Interviewer: The target is a four helix bundle protein from Luteitalea: MSELPRQDLVARARVFSVRLLKVCEGLFRDPGCSRRFVENLAAAGTAIGQNLSEAQSSMSRRQMAQCYRVALRESREARHSLQIVHDLHKGDASEVAWLAGEANEFIAMLVTSVRRLDEPADRDGSLR

The starting binder is a nanobody, numbered sequentially along its chain: EVQLVESGGGLVQAGGSLRLSCVASGITDDFNVLAWYRQPPGNERDWVATIYKDNINYADSVKGRFTVSRDNAKNTLYLQMNSLEPEDTATYYCWDDLDQIWGQGTLVTVSS

Every structure and binding outcome here is a computed prediction, and none is a measurement.

The first round makes the binder mutation D97W. What does it do?

Designer: D97, in CDR3, forms salt bridges with the target's R76 and R79 and a backbone hydrogen bond to R79. The variant is a far poorer predicted binder, with no reliable placement on the target. Tryptophan probably fails by putting a bulky, neutral ring where the arginines favor a negative charge.

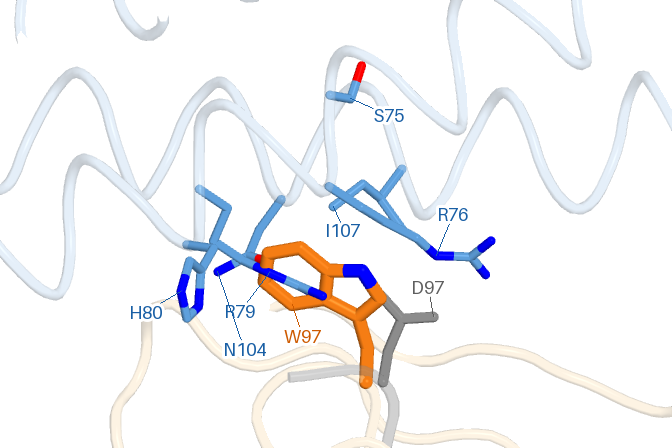
D97W is overlaid on the starting pose near target R76 and R79, with the old side chain gray, the new one orange and target residues blue. Each close-up shows one of several predicted models, with close polar atoms joined by dashes; some don't hold up in repeat predictions, and the text doesn't count them.

Interviewer: What about F31N, Y52L and D97W together?

Designer: F31, in CDR1, rests against the target's Q83, H86 and A100, and Y52, in CDR2, against its G101, N104 and E105. D97 pairs with the arginines. Predicted affinity decreases sharply, and the pose is uncertain. D97W does that alone, so we learn little about the other mutations.

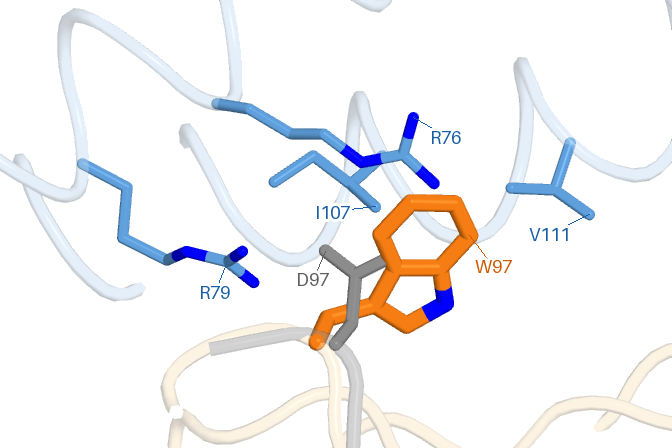
D97W is overlaid on the starting pose beside target R76, R79, I107 and V111.

Interviewer: And D29A, D97L and L98D?

Designer: D29, in CDR1, has no lasting contact, while L98, beside the salt-bridging D97, lies against the target's R79 and Q83. This variant ranks far lower and has no dependable pose. Moving the acid along by one position apparently cannot substitute for D97, though the mutations are not separated.

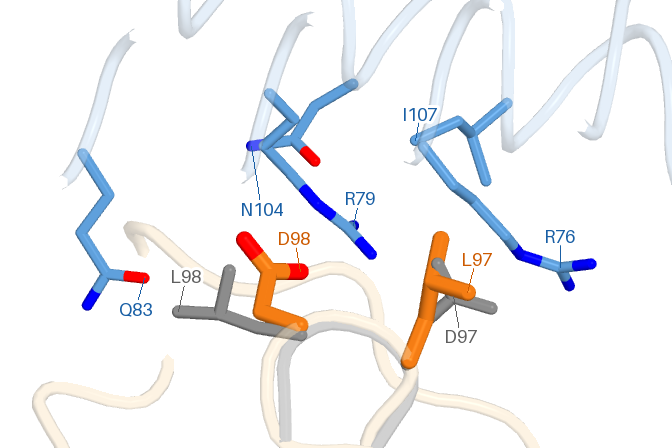
D97L and L98D are overlaid on the starting pose near target R76, R79 and Q83.

Interviewer: How does N57D fare?

Designer: N57, in CDR2, sits against the target's T112. The variant is predicted to bind more weakly, and its placement is unclear. The shape hardly changes, so the added charge may be unwelcome, but no contacts are available to show why.

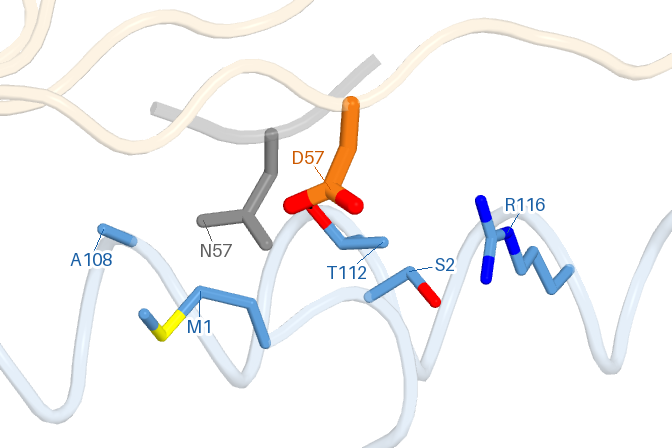
N57D is shown with target A108, T112 and R116.

Interviewer: What happens with F31D?

Designer: It removes the ring lying against the target's Q83, H86 and A100. The variant ranks higher and becomes the template for the following rounds. D31 gives up that packing and makes a backbone hydrogen bond to the target's N104. A smaller, polar residue may let the loop settle against that helix.

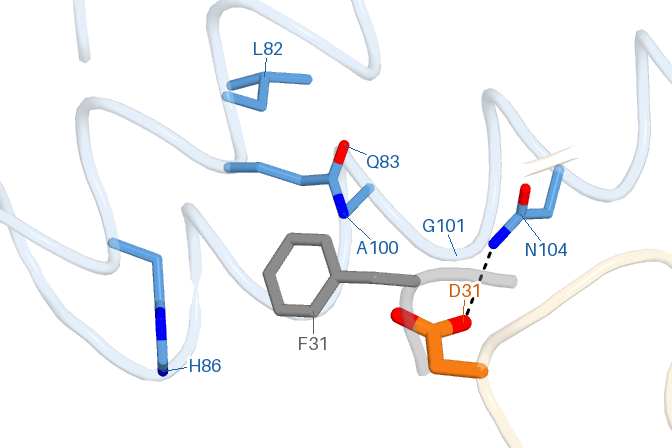
F31D is shown with target Q83, H86, A100 and N104.

Interviewer: Next come D31K, Y52W and N55Y.

Designer: D31 has its bond to N104. Y52 packs along the target's G101, N104 and E105 and bonds to the G101 backbone, while N55, also in CDR2, hydrogen-bonds to E105. Predicted affinity decreases. Yet K31 keeps the backbone bond, and W52 keeps the packing, bonding to E105 instead. Y55 lies over the target's A108 and M109 and bonds to its T112. These contacts don't explain the decline.

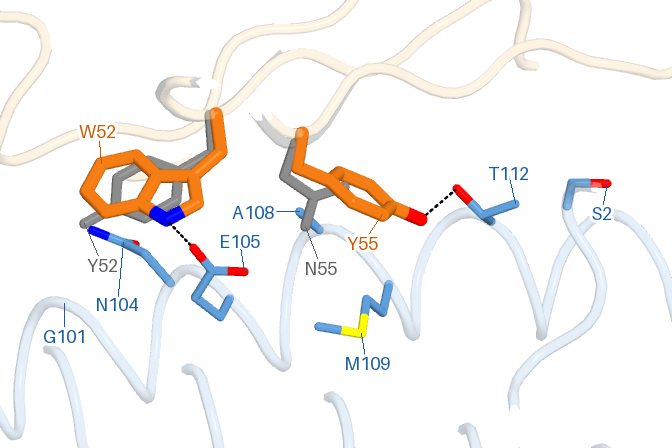
Y52W and N55Y are shown with target E105, A108, M109 and T112.

Interviewer: What about Y52S, D54E and L98E?

Designer: Y52 covers the target's G101, N104 and E105. D54, in CDR2, sits near the like charge of E105, and L98 touches R79. The variant is predicted to bind much more tightly, making it the new template.

S52 hydrogen-bonds to E105. E54 reaches a salt bridge with the target's R12, and packs against E105 with a backbone hydrogen bond, despite the nearby negative charges of target E102 and E105. The binder's K53 gains a backbone bond to E105 too. E98 stays against R79 and adds packing and a hydrogen bond with N104. Removing the ring may let CDR2 move closer, but no mutation can be credited alone.

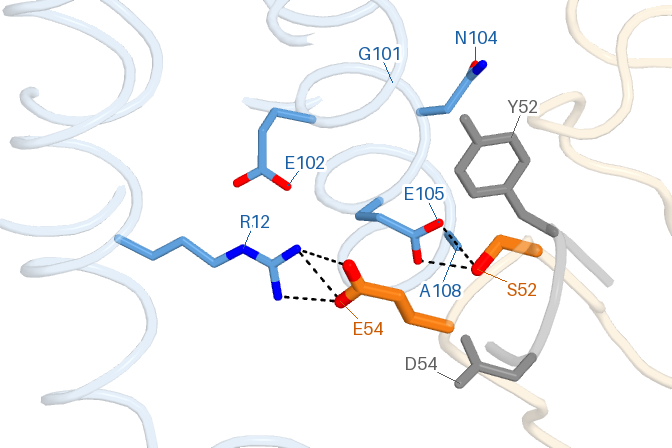
Y52S and D54E are shown with target R12, E102 and E105.

Interviewer: And T50W, S52Y and N57H?

Designer: These CDR2 residues meet one helix: T50 touches the target's A108, S52 bonds to its E105, and N57 touches its T112. The result is a much poorer predicted binder without a trustworthy pose. Several added rings could crowd the loop, though earlier designs accommodate tyrosine at 52.

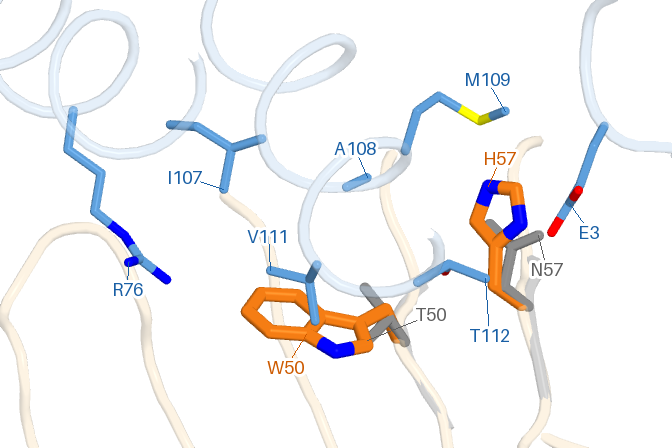
N57H and T50W are overlaid on the template's pose near target A108, V111 and T112.

Interviewer: What does E54Y do?

Designer: E54 pairs with the target's R12 and lies against E105. The variant ranks lower. Y54 keeps the packing and backbone bond with E105, but the salt bridge goes, and the binder's E98 no longer packs against N104. The ring may shift the fit, although the contacts don't settle which change matters.

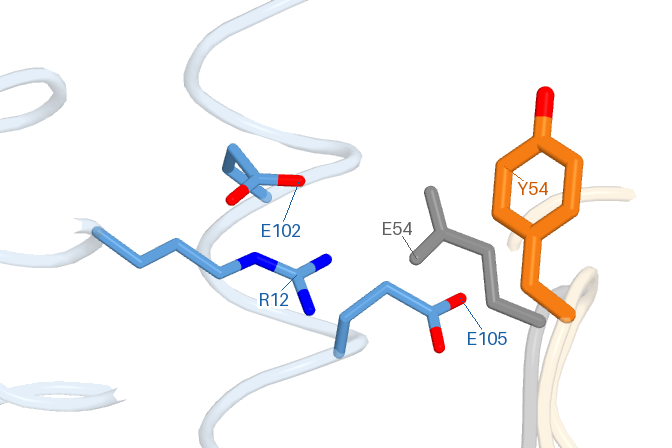
E54Y is shown with target R12, E102 and E105.

Interviewer: And N55L?

Designer: N55 hydrogen-bonds to the target's E105. Predicted affinity is about the same, so the template stays. Leucine exchanges that bond for contact with the target's A108 and M109, and the nonpolar packing plausibly offsets the loss.

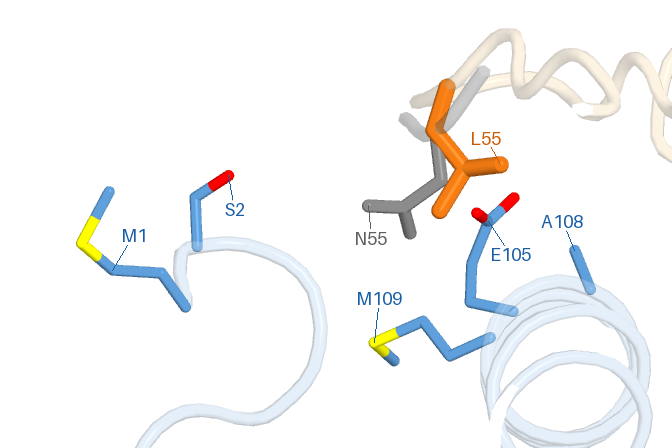
N55L is shown with target E105, A108 and M109.

Interviewer: How about T50I, K53R and N55Y?

Designer: T50 touches the target's A108, K53 has a backbone bond to its E105, and N55 also bonds to E105. This is a better predicted binder, and it takes over as the template.

I50 covers both A108 and V111 of the target. R53 keeps the backbone bond and adds a salt bridge to E102. Y55 makes a backbone bond to E105 and spreads across A108, M109 and T112, while the binder's N57 gains a hydrogen bond to the target's R116. Broader nonpolar coverage and charge pairing may both help, but their shares are unknown.

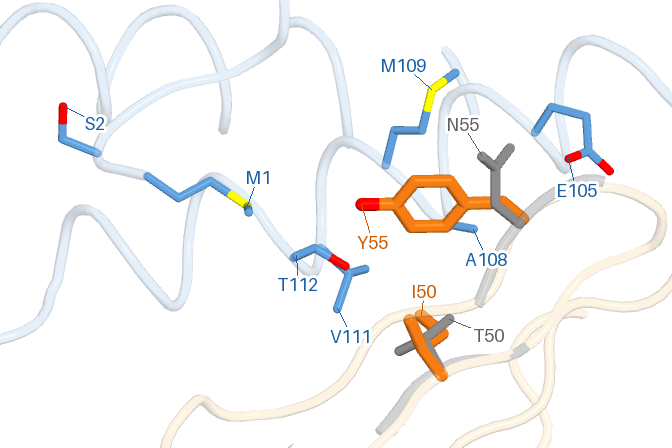
N55Y and T50I are shown with target A108, M109, V111 and T112.

Interviewer: What happens with V33Y?

Designer: V33, in CDR1, nestles against the target's N104, I107 and A108. Predicted affinity decreases steeply, and no convincing pose emerges. Tyrosine is probably too large for a spot so close to the helix.

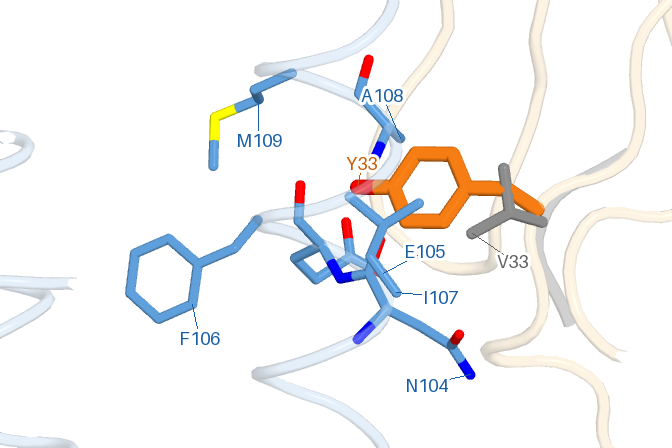
V33Y is overlaid on the template's pose beside target N104, I107 and A108.

Interviewer: And R53L, Y58N and D97Q?

Designer: R53 pairs with the target's E102, Y58 in CDR2 makes a backbone bond to its R116, and D97 pairs with its R76 and R79. The variant ranks much lower, with its placement unresolved. Glutamine is polar but uncharged, so this fits a need for the acid at 97, though losing R53 or Y58 could contribute.

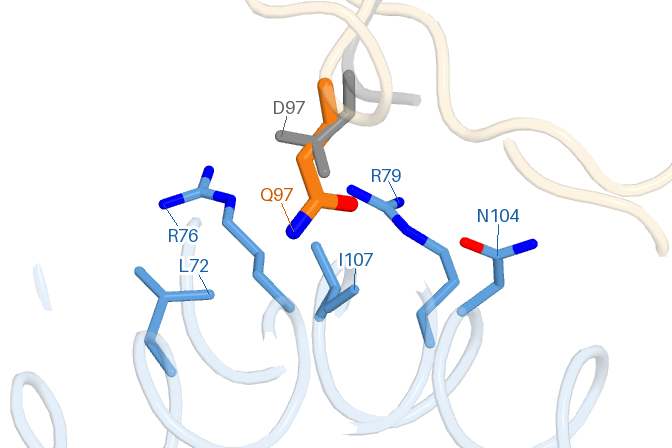
D97Q is overlaid on the template's pose near target R76 and R79.

Interviewer: What about V33L?

Designer: Again, valine meets the target's N104, I107 and A108. The variant is predicted to bind more weakly. Leucine touches the same residues, but the binder's N57 and Y58 lose their hydrogen bonds to the target's R116. Even a little extra bulk may tilt the binder, consistent with the heavier penalty for tyrosine.

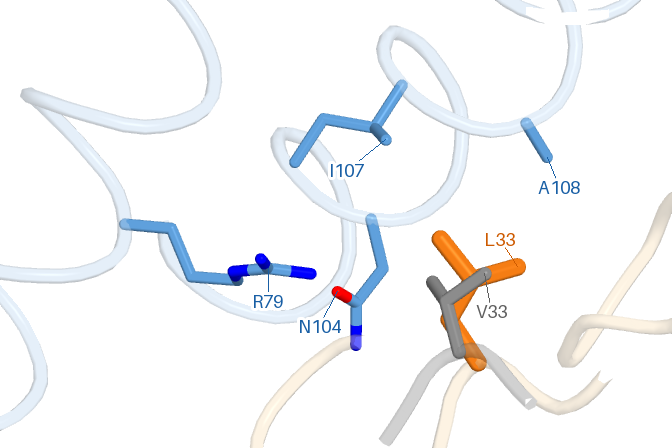
V33L is shown with target N104, I107 and A108.

Interviewer: Next are I50E, R53L and Y55H.

Designer: I50 covers the target's A108 and V111, R53 pairs with its E102, and Y55 lies across its A108, M109 and T112. This is a far poorer predicted binder, and its pose is in doubt. Burying glutamate against nonpolar residues is likely costly, but the variant also removes a salt bridge and shrinks a ring.

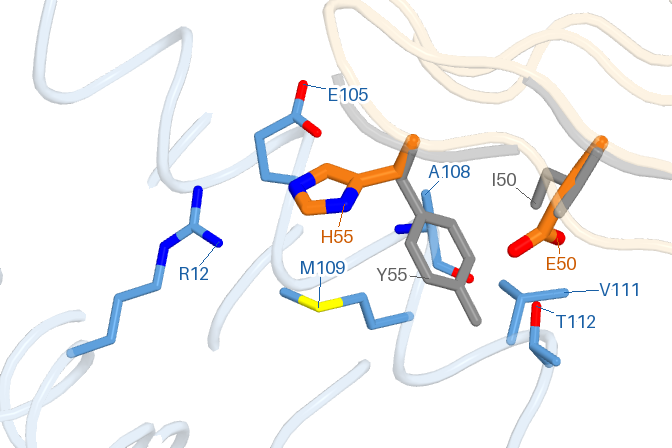
Y55H and I50E are overlaid on the template's pose near target A108, M109 and V111.

Interviewer: And D31E, I50V and D97G?

Designer: D31 bonds to the target's N104, I50 covers its A108 and V111, and D97 holds its arginines. Predicted affinity decreases greatly, and the binder adopts a different pose. There E31 makes a salt bridge with the target's R29 and a backbone bond to its K22, while V50 and G97 only graze its L21 and V18, respectively. Losing D97 may release the original site, though it is not the only change.

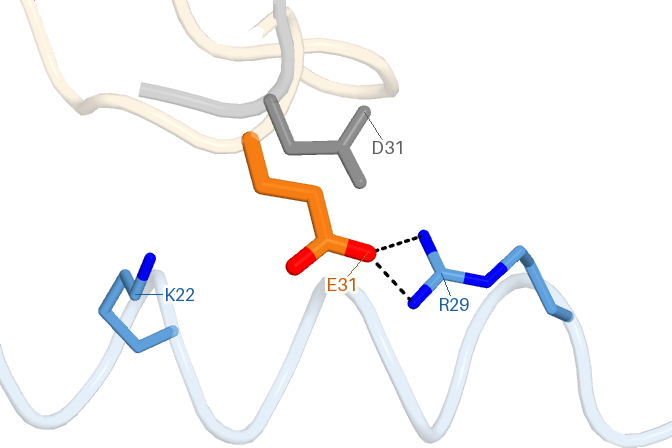
D31E is shown with target K22 and R29, with the template overlaid on the variant's pose.

Interviewer: What does N32F do?

Designer: N32, in CDR1, only brushes the target's N104. The variant ranks about level with the template, which is kept. Phenylalanine likewise makes little contact, probably explaining the small effect. Elsewhere, the binder's Y55 gains a hydrogen bond to T112 and its D31 loses the one to N104.

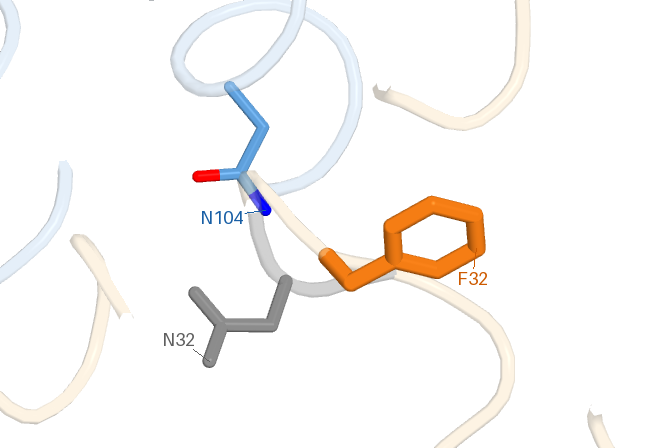
N32F is shown with target N104.

Interviewer: How does S52R fare?

Designer: S52 hydrogen-bonds to the target's E105. The variant is predicted to bind far more weakly. R52 does form a salt bridge with E105, bond to the G101 backbone and pack against N104. However, the binder's R53 loses its backbone bond to E105, and its E54 loses the salt bridge to R12. The long side chain seems to displace its neighbors in this version of the loop.

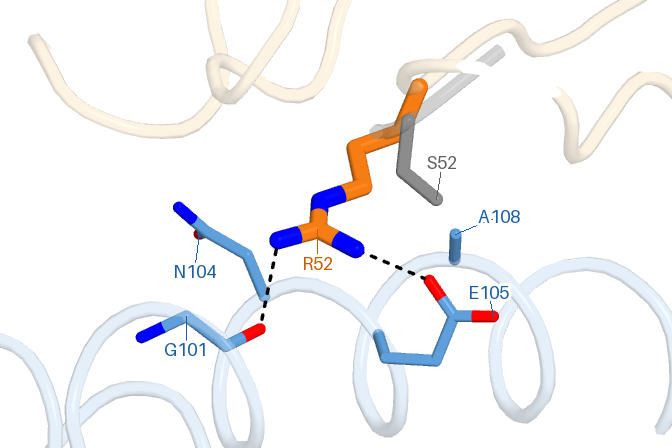
S52R is shown with target G101, N104 and E105.

Interviewer: And E54R?

Designer: E54 pairs with the target's R12 and packs against E105, close to the like charges of E102 and E105. Predicted affinity is essentially unchanged, and the template stays. R54 retains only the backbone bond to E105. Relief from repulsion may balance the lost contacts, so the missing salt bridge alone is unlikely to explain the tyrosine result.

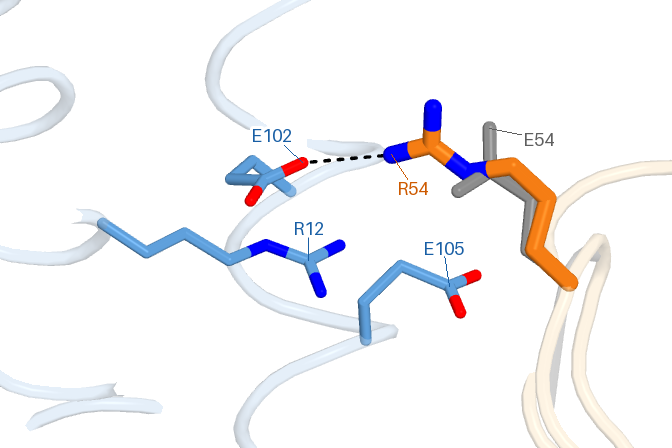
E54R is shown with target R12, E102 and E105.

Interviewer: Which design comes out best overall?

Designer: The template carrying F31D, T50I, Y52S, K53R, D54E, N55Y and L98E. It is a far better predicted binder than the start, with a confidently modelled interface.

Its sequence is: EVQLVESGGGLVQAGGSLRLSCVASGITDDDNVLAWYRQPPGNERDWVAIISREYINYADSVKGRFTVSRDNAKNTLYLQMNSLEPEDTATYYCWDDEDQIWGQGTLVTVSS

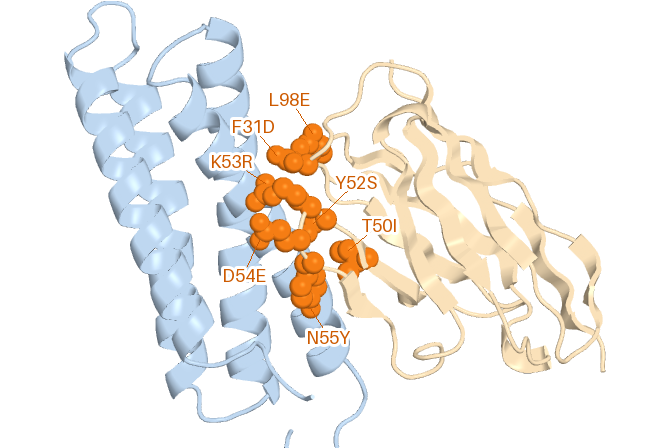
The final complex is shown with the target pale blue, the binder pale orange and the side chains that differ from the start as orange spheres.

Interviewer: So what does this target want from a binder?

Designer: The predictions favor an acid at binder position 97, facing the target's R76 and R79. Every variant lacking it ranks far lower. Along the target helix from N104 to T112, they favor compact valine at 33, with nonpolar isoleucine at 50 and tyrosine at 55, although those last choices are supported only in combination.

Around the target's E102 and E105, the favored CDR2 has a small serine at 52, arginine at 53 and backbone hydrogen bonds, while 54 accepts either charge. Binder D31 and E98 provide bonds to the target's N104. In the framework, W47 rests against the target's T112 and R115, and D46 and D60 pair with its R115 and R116, respectively, though these positions are untested.

The predictions argue against extra bulk at 33, arginine at 52, tyrosine at 54, aspartate at 57 and, less certainly, a charge or large ring at 50. A new contact seems to help only when the surrounding fit survives.